# Antibody Fv design against a phosphoribosyl-dephospho-CoA transferase

The target is phosphoribosyl-dephospho-CoA transferase from Desmospora activa, or possibly one domain of it.

Target sequence: MPHYLLRLGKAKDLVTDVTPPEWVGESLCIAPWVVVRRAPVKNGLIPVGVRGKERKQRFAAYLPPGLVQEQISPERLAVARDWQKMRRSRFQQAIAALDVVKAIMERVSLSWGPVGSVGFELATGVPVVKPTSDLDLILRTPDEIPYETAHWLVRALEVVPVRVDVQIETAIGAVALTEYAGEGEKILLRTMNGPVLITREEL

Starting Fv: VH: EVQLVESGGGLVQPGGSLRLSCAASGFTFSNSIIHWVRQAPGKGLEWVAYIRPSSGRTSYADSVKGRFTISADTSKNTAYLQMNSLRAEDTAVYYCARASYGYSINFGYWGQGTLVTVSS VL: DIQMTQSPSSLSASVGDRVTITCRASQSIDDFLAWYQQKPGKAPKLLIYSADNLQSGVPSRFSGSRSGTDFTLTISSLQPEDFATYYCQQLDIDTIQWTFGQGTKVEIK

Structure prediction before any mutation:
């Protein structure tokens, strides 16, 4: 469930290995949401990250499953289309780009959703997207994406004036779309246990 | 302030070549998409080409494929349109344009244009 | 390939009239249609984007709408400064091509 957003009851619901910096409590007071990390489950606890206001403010923690109050998937954010109702979409190109991205994704039979700063802002309402922000997306696939489809997606996404970073989420990990559509014999797979190089057949 | 300034227009004979420039300022050039749009005297608008400077990705209208080449120099914040094998029907005012803020694919910013005349 | 047929090619109208300009797509398209105004000797100006969204700074007498493959620009009460030529524009995502309609010249009488 990497990239899912989970709502806490309170900041003390988090299990931490180290004392959290002060900004962690402040961020959770503003928006009590954490992001599921790509990391091993620890003693039945969900690996999560707390997002601060600044890019450097990231804090790794764990959350007991029984204390999750609400969860939001990236795909739910794409279906809900809440960005069309937001005033900020007129001022932030990464959010405005979702209209074009949606039209592009409708040409393929893949589930998709915004993650990163855009996903966080859509879910929480906290204005974290900046004029320089990239648009980070996931694609979920039960099956192998045809090379022609991946190549077409890379070309089509070039029409938006922001950088669009796409990760393909598979049963065994994540792969960058641009790398998948490339010609290399091996590609980088991001697993729960860190990155590994694999062949295209091993997906 | 977003600005786009075209230059390089002039009189050229059929079969000749000409290079247009679009000098850009007031925005991040490398992450934008720069378009060329032309308008023949007394006629309508015709999209010609685009470039995304960061990736080098381009697309061309069928009427100019094989004859025109769009390029960009990010160090100079400038896009170029190299026009070869010019024909009388290429006579037009050439505009460069880019997307407006808030919606990325329609042209909210335009230069003032540069006239290209292809005539014997 | 998607073609945009704009009509009428010209019209004459009086100040205060309601003016309607239509752009028809040759096949079903997304809402990536825009309307531009161009005055003589000037670069075009974006009025409407995404079929029905008014660009910032454009007077509220301008509006856009869609019915099937027909896109419409309406000026609810024509003003003297609205003398211009109007163009629709469409993006074909499948081919990555921008296409303008042929234009509609609006003359004030």
């Amino acid at each position: 469930m990497p990239h899912y957003l989970l709502r806490l009851g309170k900041a003390k619901d988090l299990v931490t290995d180290v004392t959290p910096p002060e900004w962690v409590g402040e961020s959770l007071c503003i928006a009590p949401w954490v992001v599921v990390r790509r990391a091993p489950v620890k003693n039945g606890l969900i690996p999560v990250g707390v997002r601060g206001k600044e890019r450097k403010q990231r804090f790794a923690a764990y959350l007991p499953p029984g204390l999750v109050q609400e969860q939001i998937s990236p795909e739910r954010l794409a279906v809900a289309r809440d960005w069309q109702k937001m005033r900020r979409s007129r001022f932030q190109q990464a959010i405005a780009a979702l209209d074009v991205v949606k039209a592009i994704m409708e040409r393929v039979s893949l589930s998709w959703g915004p993650v990163g700063s855009v996903g966080f802002e859509l879910a929480t309402g906290v204005p974290v997207v900046k004029p320089t922000s990239d648009l980070d997306l996931i694609l979920r696939t039960p099956d192998e994406i045809p090379y022609e489809t991946a190549h077409w997606l890379v070309r089509a996404l070039e029409v938006v004036p922001v950088r669009v970073d796409v990760q393909i989420e598979t049963a065994i990990g994540a792969v960058a779309l641009t790398e998948y559509a490339g010609e290399g014999e091996k590609i980088l797979l991001r697993t729960m246990n860190g990155p590994v190089l694999i062949t295209r057949e091993e997906l | 302030e977003v600005q786009l300034v075209e230059s390089g227009g002039g009189l050229v004979q059929p079969g000749g070549s000409l290079r247009l420039s679009c000098a850009a300022s007031g925005f991040t050039f490398s992450n934008s998409i720069i378009h060329w749009v032309r308008q023949a005297p007394g006629k309508g608008l015709e999209w010609v080409a685009y470039i995304r400077p960061s990736s080098g990705r381009t697309s061309y209208a069928d009427s100019v494929k094989g004859r025109f080449t769009i390029s960009a120099d990010t160090s100079k914040n400038t896009a170029y349109l190299q026009m070869n094998s010019l024909r009388a029907e290429d006579t037009a005012v050439y505009y460069c344009a880019r997307a407006s803020y808030g919606y990325s694919i329609n042209f909210g910013y335009w230069g003032q244009g540069t006239l290209v005349t292809v005539s014997s | 390939d998607i073609q945009m047929t704009q009509s009428p090619s010209s019209l004459s109208a009086s100040v205060g009239d309601r003016v309607t300009i239509t752009c028809r797509a040759s096949q079903s398209i997304d809402d990536f249609l825009a309307w531009y105004q161009q005055k003589p000797g000037k670069a075009p100006k974006l009025l409407i984007y995404s079929a029905d969204n008014l660009q910032s700074g454009v007077p509220s007498r301008f509006s856009g709408s869609r019915s099937g493959t027909d896109f419409t620009l309406t000026i609810s009460s024509l003003q003297p400064e609205d003398f211009a030529t109007y163009y629709c524009q469409q993006l074909d995502i499948d081919t990555i091509q921008w296409t303008f309609g042929q234009g509609t010249k609006v003359e004030i009488k």

The site comprises helical residues within R90–R107 and W152–V159, plus the loop V160–R163. Numbering is sequential along each chain, and binder residues are marked heavy or light. Every structure and binding outcome here is a prediction from modeling, not a measurement.

## 1. Heavy R57S

Heavy R57, in CDR-H2, rests against target E158. With R57S the Fv presumably binds better than the starting design, and this variant becomes the parent sequence. Serine keeps the contact. The arginine forms no salt bridge there, so its bulk may be an unrewarded cost.

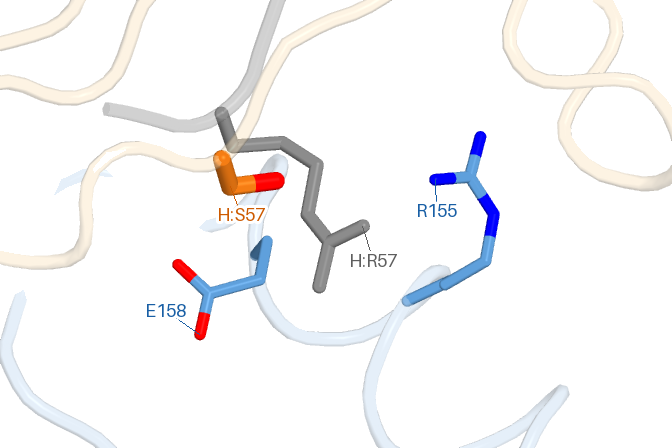
Heavy R57S beside target R155 and E158, with the old side chain gray, the new one orange and target residues blue. Here and below, any dashes link polar atoms that lie close in one sampled model; some don't hold up in repeat predictions, and the text doesn't count them.

## 2. Light D30G

Light D30, in CDR-L1, forms a salt bridge with target R107 but lies near the like-charged E106. The modeled D30G complex is about as tight as before, so the parent sequence stands. Glycine makes no lasting contact, while heavy S104 gains one with target V100. Losing an attraction and a repulsion together may roughly cancel.

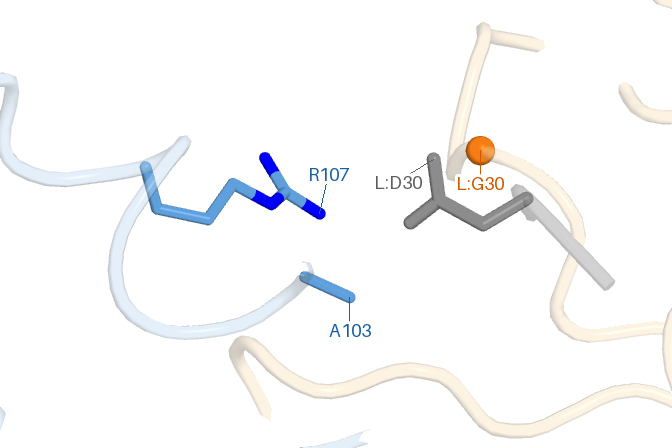
Light D30G with target A103 and R107.

## 3. Heavy N31W/G102P and light I93V

Heavy N31 grazes target P161, heavy G102 brushes target Q93, A96 and A97, and light I93 lies against target I104 and R107. Predicted binding worsens sharply, and all three edits are dropped. The model cannot place this variant reliably. Tryptophan's bulk or proline's rigidity could be responsible, but the combination singles out no edit.

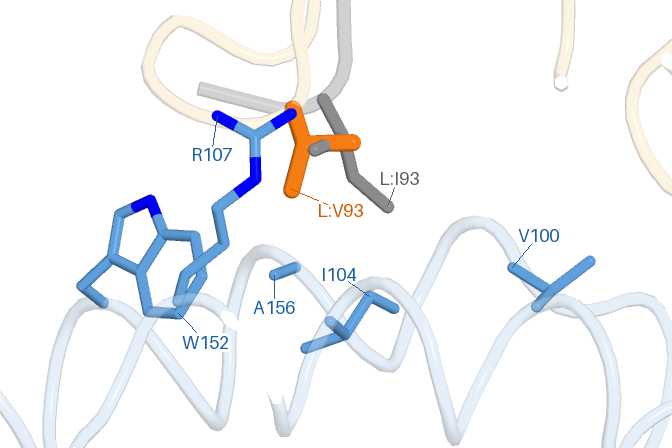
Light I93V with target V100, I104, R107, W152 and A156.

## 4. Light W98K

Light W98, in CDR-L3, covers target V159. The prediction for W98K is far weaker binding than the parent sequence, so tryptophan stays. No dependable binding arrangement emerges. Lysine probably makes a poor substitute because it brings a charge to a nonpolar contact and lacks the ring's broad surface.

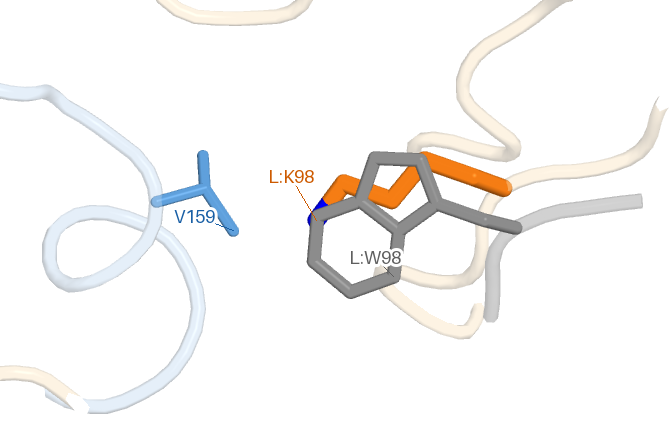
Light W98K with target V159.

## 5. Heavy S55Y

Heavy S55, in CDR-H2, hydrogen-bonds to target E158. S55Y presumably leaves the Fv a much poorer binder and is discarded. The modeled placement is too uncertain to read contacts from. Tyrosine also has a hydroxyl, but its ring likely cannot fit where serine reaches the carboxylate.

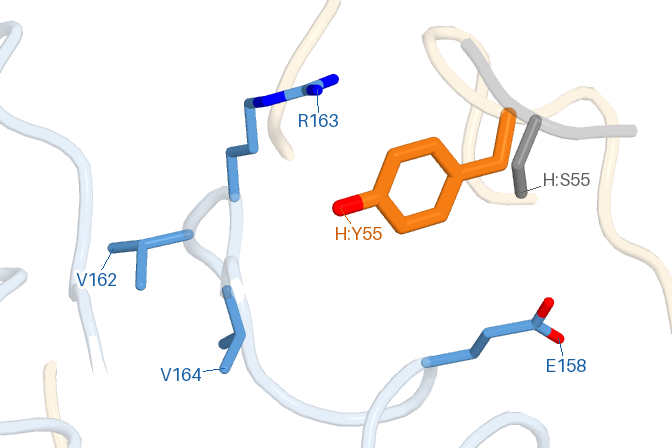
Heavy S55Y with target E158, V162, R163 and V164.

## 6. Light D30K

This edit reverses the charge of light D30, which pairs with target R107 and sits close to E106. The resulting complex is likely looser, and aspartate is retained. Lysine bridges to E106 instead. Since glycine is tolerated, losing the original bridge seems an insufficient explanation, and a positive charge near R107 may be the problem.

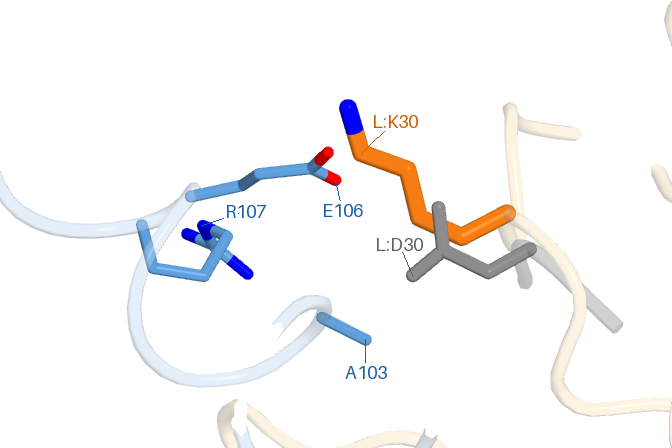
Light D30K with target A103, E106 and R107.

## 7. Heavy T58N

Heavy T58, in CDR-H2, only skims target R155. Predicted binding holds with T58N, and the parent sequence is unchanged. Asparagine is just as peripheral, which suggests that exchanging these small polar residues matters little.

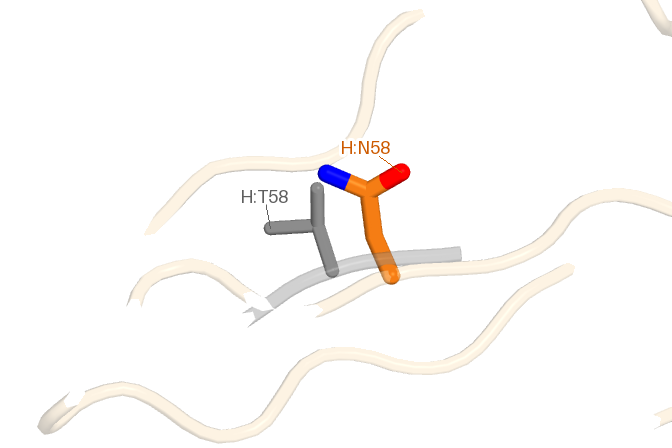
Heavy T58N, with no target residue near enough to draw.

## 8. Heavy Y101E

Heavy Y101, in CDR-H3, leans on target Q93. For Y101E, computed binding improves over the parent sequence, and the edit is carried forward. Glutamate makes only slight contact with Q93, so the contacts do not explain the gain. Attraction toward nearby target R90 is conceivable, though no salt bridge appears.

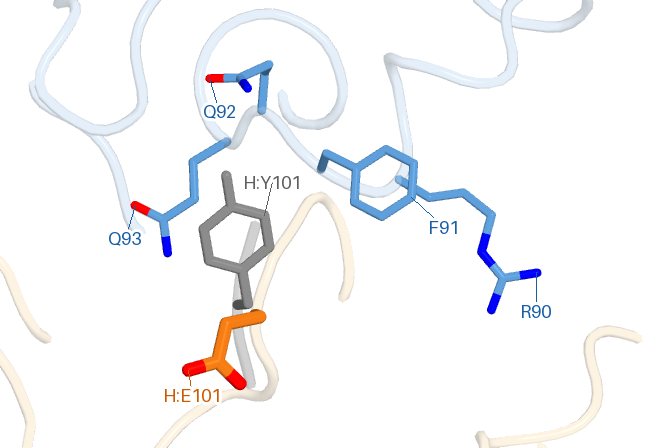
Heavy Y101E with target R90, F91, Q92 and Q93.

## 9. Light I93V

Light I93, in CDR-L3, now nestles against target I104, R107 and W152. On its own, I93V presumably makes the Fv an inferior binder, and isoleucine stays. Valine reaches only I104, although heavy R52 gains a hydrogen bond to the target V162 backbone. Isoleucine's extra carbon apparently helps fill this patch. The loss is smaller than in variant 3, suggesting that one or both heavy edits contribute there.

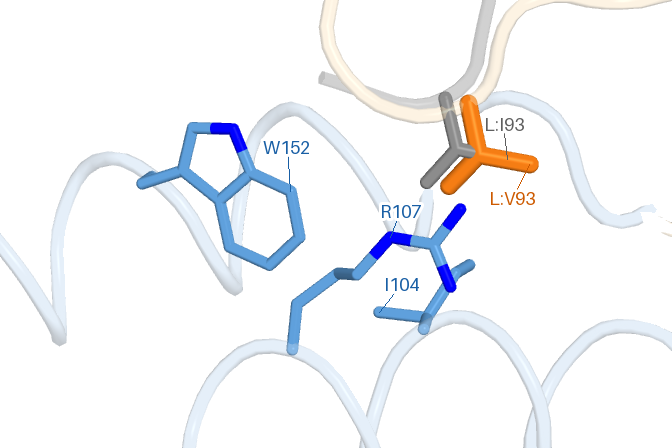
Light I93V with target I104, R107 and W152.

## 10. Heavy A99V

Heavy A99, at the base of CDR-H3, has no persistent contact with the target. The complex with A99V is likely tighter, and the edit joins the parent sequence. Valine reaches target P161, and heavy Y103 picks up target F91. The larger nonpolar side chain plausibly fills a gap beside the proline ring.

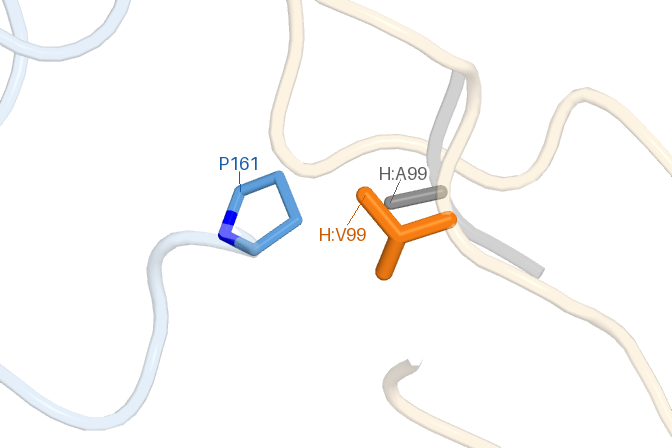
Heavy A99V with target P161.

## 11. Heavy N31S/I105V and light F32L

Heavy N31 grazes target P161, heavy I105 contacts target V100 and V160, and light F32 lies across target D99, V100 and A103. Modeled binding improves, and all three edits are kept.

Heavy S31 still grazes P161, heavy V105 retains only V100, and light L32 keeps all three neighbors. Heavy Y103 loses target F91, and light D30 no longer sits close to target E106. Smaller side chains may let the Fv settle with less repulsion, but no single edit can be credited.

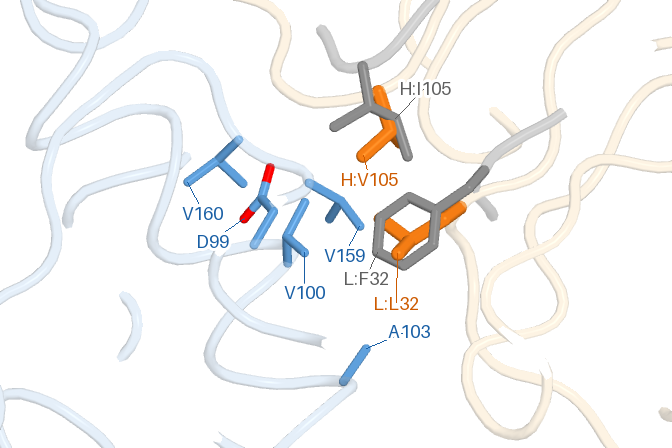
Light F32L and heavy I105V with target D99, V100, A103, V159 and V160.

## 12. Heavy R52N

Heavy R52, in CDR-H2, forms a salt bridge with target E158, presses against E158 and P161, and hydrogen-bonds to the backbone of E158, V160 and V162. With R52N, predicted binding deteriorates, so arginine remains.

Asparagine keeps only the E158 backbone bond. Heavy I33 also loses target V159, and heavy S55 loses its bond to E158. Arginine's reach, charge and multiple donors seem to organize this whole corner of the interface.

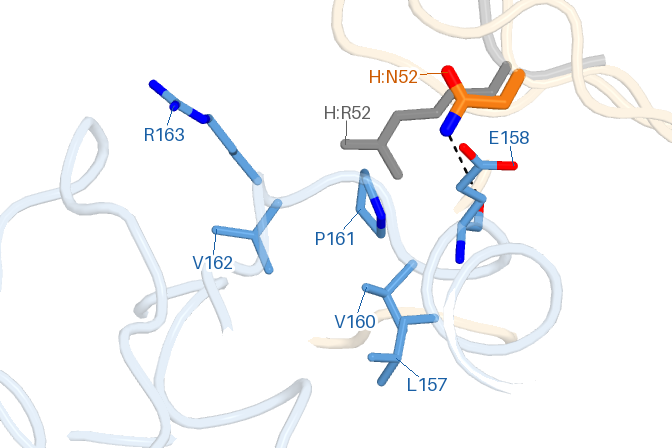
Heavy R52N with target L157, E158, V160, P161, V162 and R163.

## 13. Heavy S31Q

Heavy S31, in CDR-H1, lies at the fringe of target P161. S31Q presumably leaves binding on par with the parent sequence and is not adopted. Glutamine's contact is equally faint, while heavy R52 adds a bond to the P161 backbone. The extra length appears to find nothing useful.

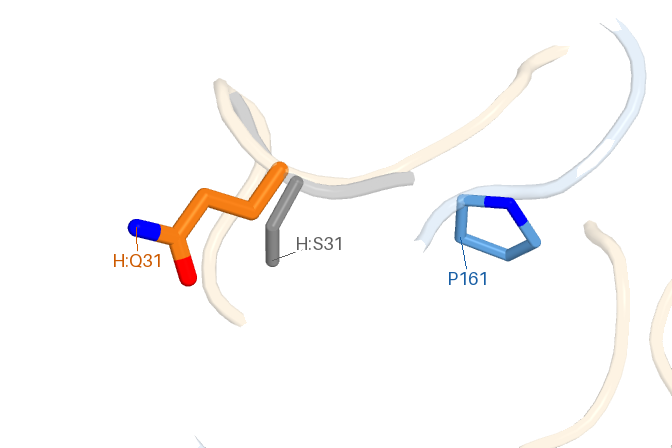
Heavy S31Q with target P161.

## 14. Light I96E

Light I96, in CDR-L3, sits against target R155 and A156. The I96E complex is likely looser, and the edit is rejected. Glutamate forms a salt bridge with R155 and touches V159, but loses A156. Heavy G102 also gains a backbone hydrogen bond with target F91. Partly burying a carboxylate on this nonpolar surface may cost more than the new bonds return.

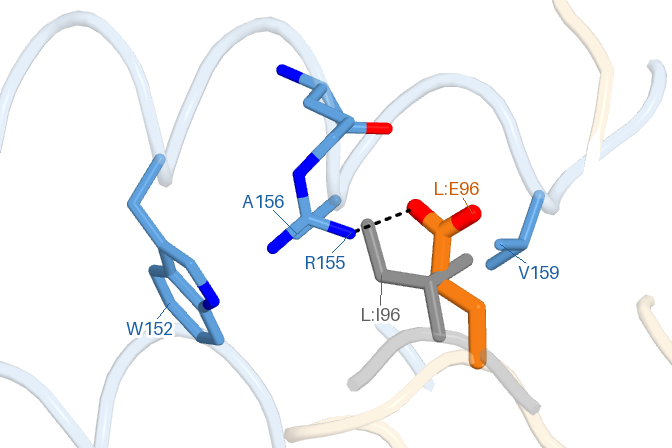
Light I96E with target W152, R155, A156 and V159.

## 15. Light D94N

Light D94, in CDR-L3, forms a salt bridge with target R107. Computed binding holds with D94N, and the parent sequence keeps aspartate. Asparagine hydrogen-bonds to R107, so a neutral partner may suffice, though other shifts cloud that reading. Heavy R52 adds a bond to the target P161 backbone, light L32 loses target D99, and light D30 pairs with target K102 while again approaching E106.

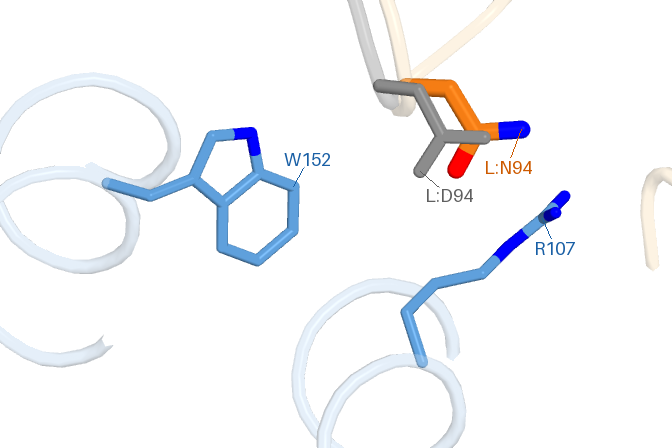
Light D94N with target R107 and W152.

## The resulting design

The best design is variant 11, carrying heavy N31S/R57S/A99V/Y101E/I105V and light F32L. Its interface is modeled with confidence, and it is predicted to bind far better than the starting Fv.

Final Fv: VH: EVQLVESGGGLVQPGGSLRLSCAASGFTFSSSIIHWVRQAPGKGLEWVAYIRPSSGSTSYADSVKGRFTISADTSKNTAYLQMNSLRAEDTAVYYCARVSEGYSVNFGYWGQGTLVTVSS VL: DIQMTQSPSSLSASVGDRVTITCRASQSIDDLLAWYQQKPGKAPKLLIYSADNLQSGVPSRFSGSRSGTDFTLTISSLQPEDFATYYCQQLDIDTIQWTFGQGTKVEIK

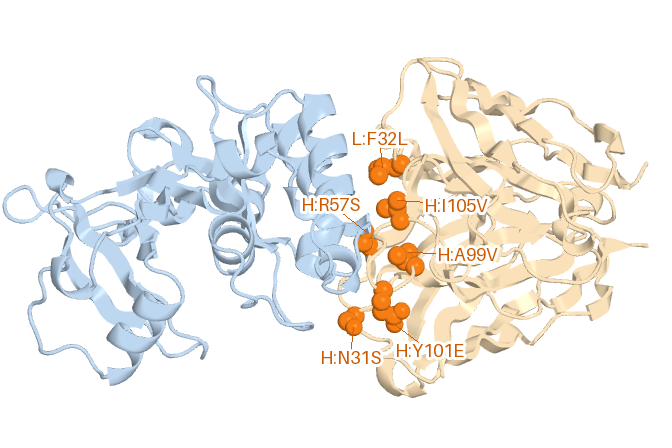
The whole final complex, with the target pale blue, the binder pale orange and side chains that differ from the start as orange spheres.

## What the target wants

The predictions favor a polar anchor at target E158 and the following loop backbone, supplied by a long, positive heavy R52 and a small heavy S55. Beside it, they favor nonpolar cover: light W98 on target V159, light I93 on I104 and W152, light I96 on R155 and A156, and heavy V99, which meets P161 when introduced. Heavy I33 and Y50 also cover V159, and heavy S104 bonds to the target A96 and A97 backbone, though these three are untested.

Serine is preferred to arginine at heavy 57, and glutamate to tyrosine at heavy 101. Light L32 and heavy V105 suit target V100, with support only from a combined variant. Heavy 31 and 58 and light 94 tolerate the modest polar swaps tried.

The changes to avoid are shortening heavy R52 or light I93, adding bulk at heavy 55, placing lysine at light 30, and putting charge at light 96 or 98. Both light D30K and light I96E create a salt bridge yet weaken predicted binding, so a new charge pair needs judging against its surroundings.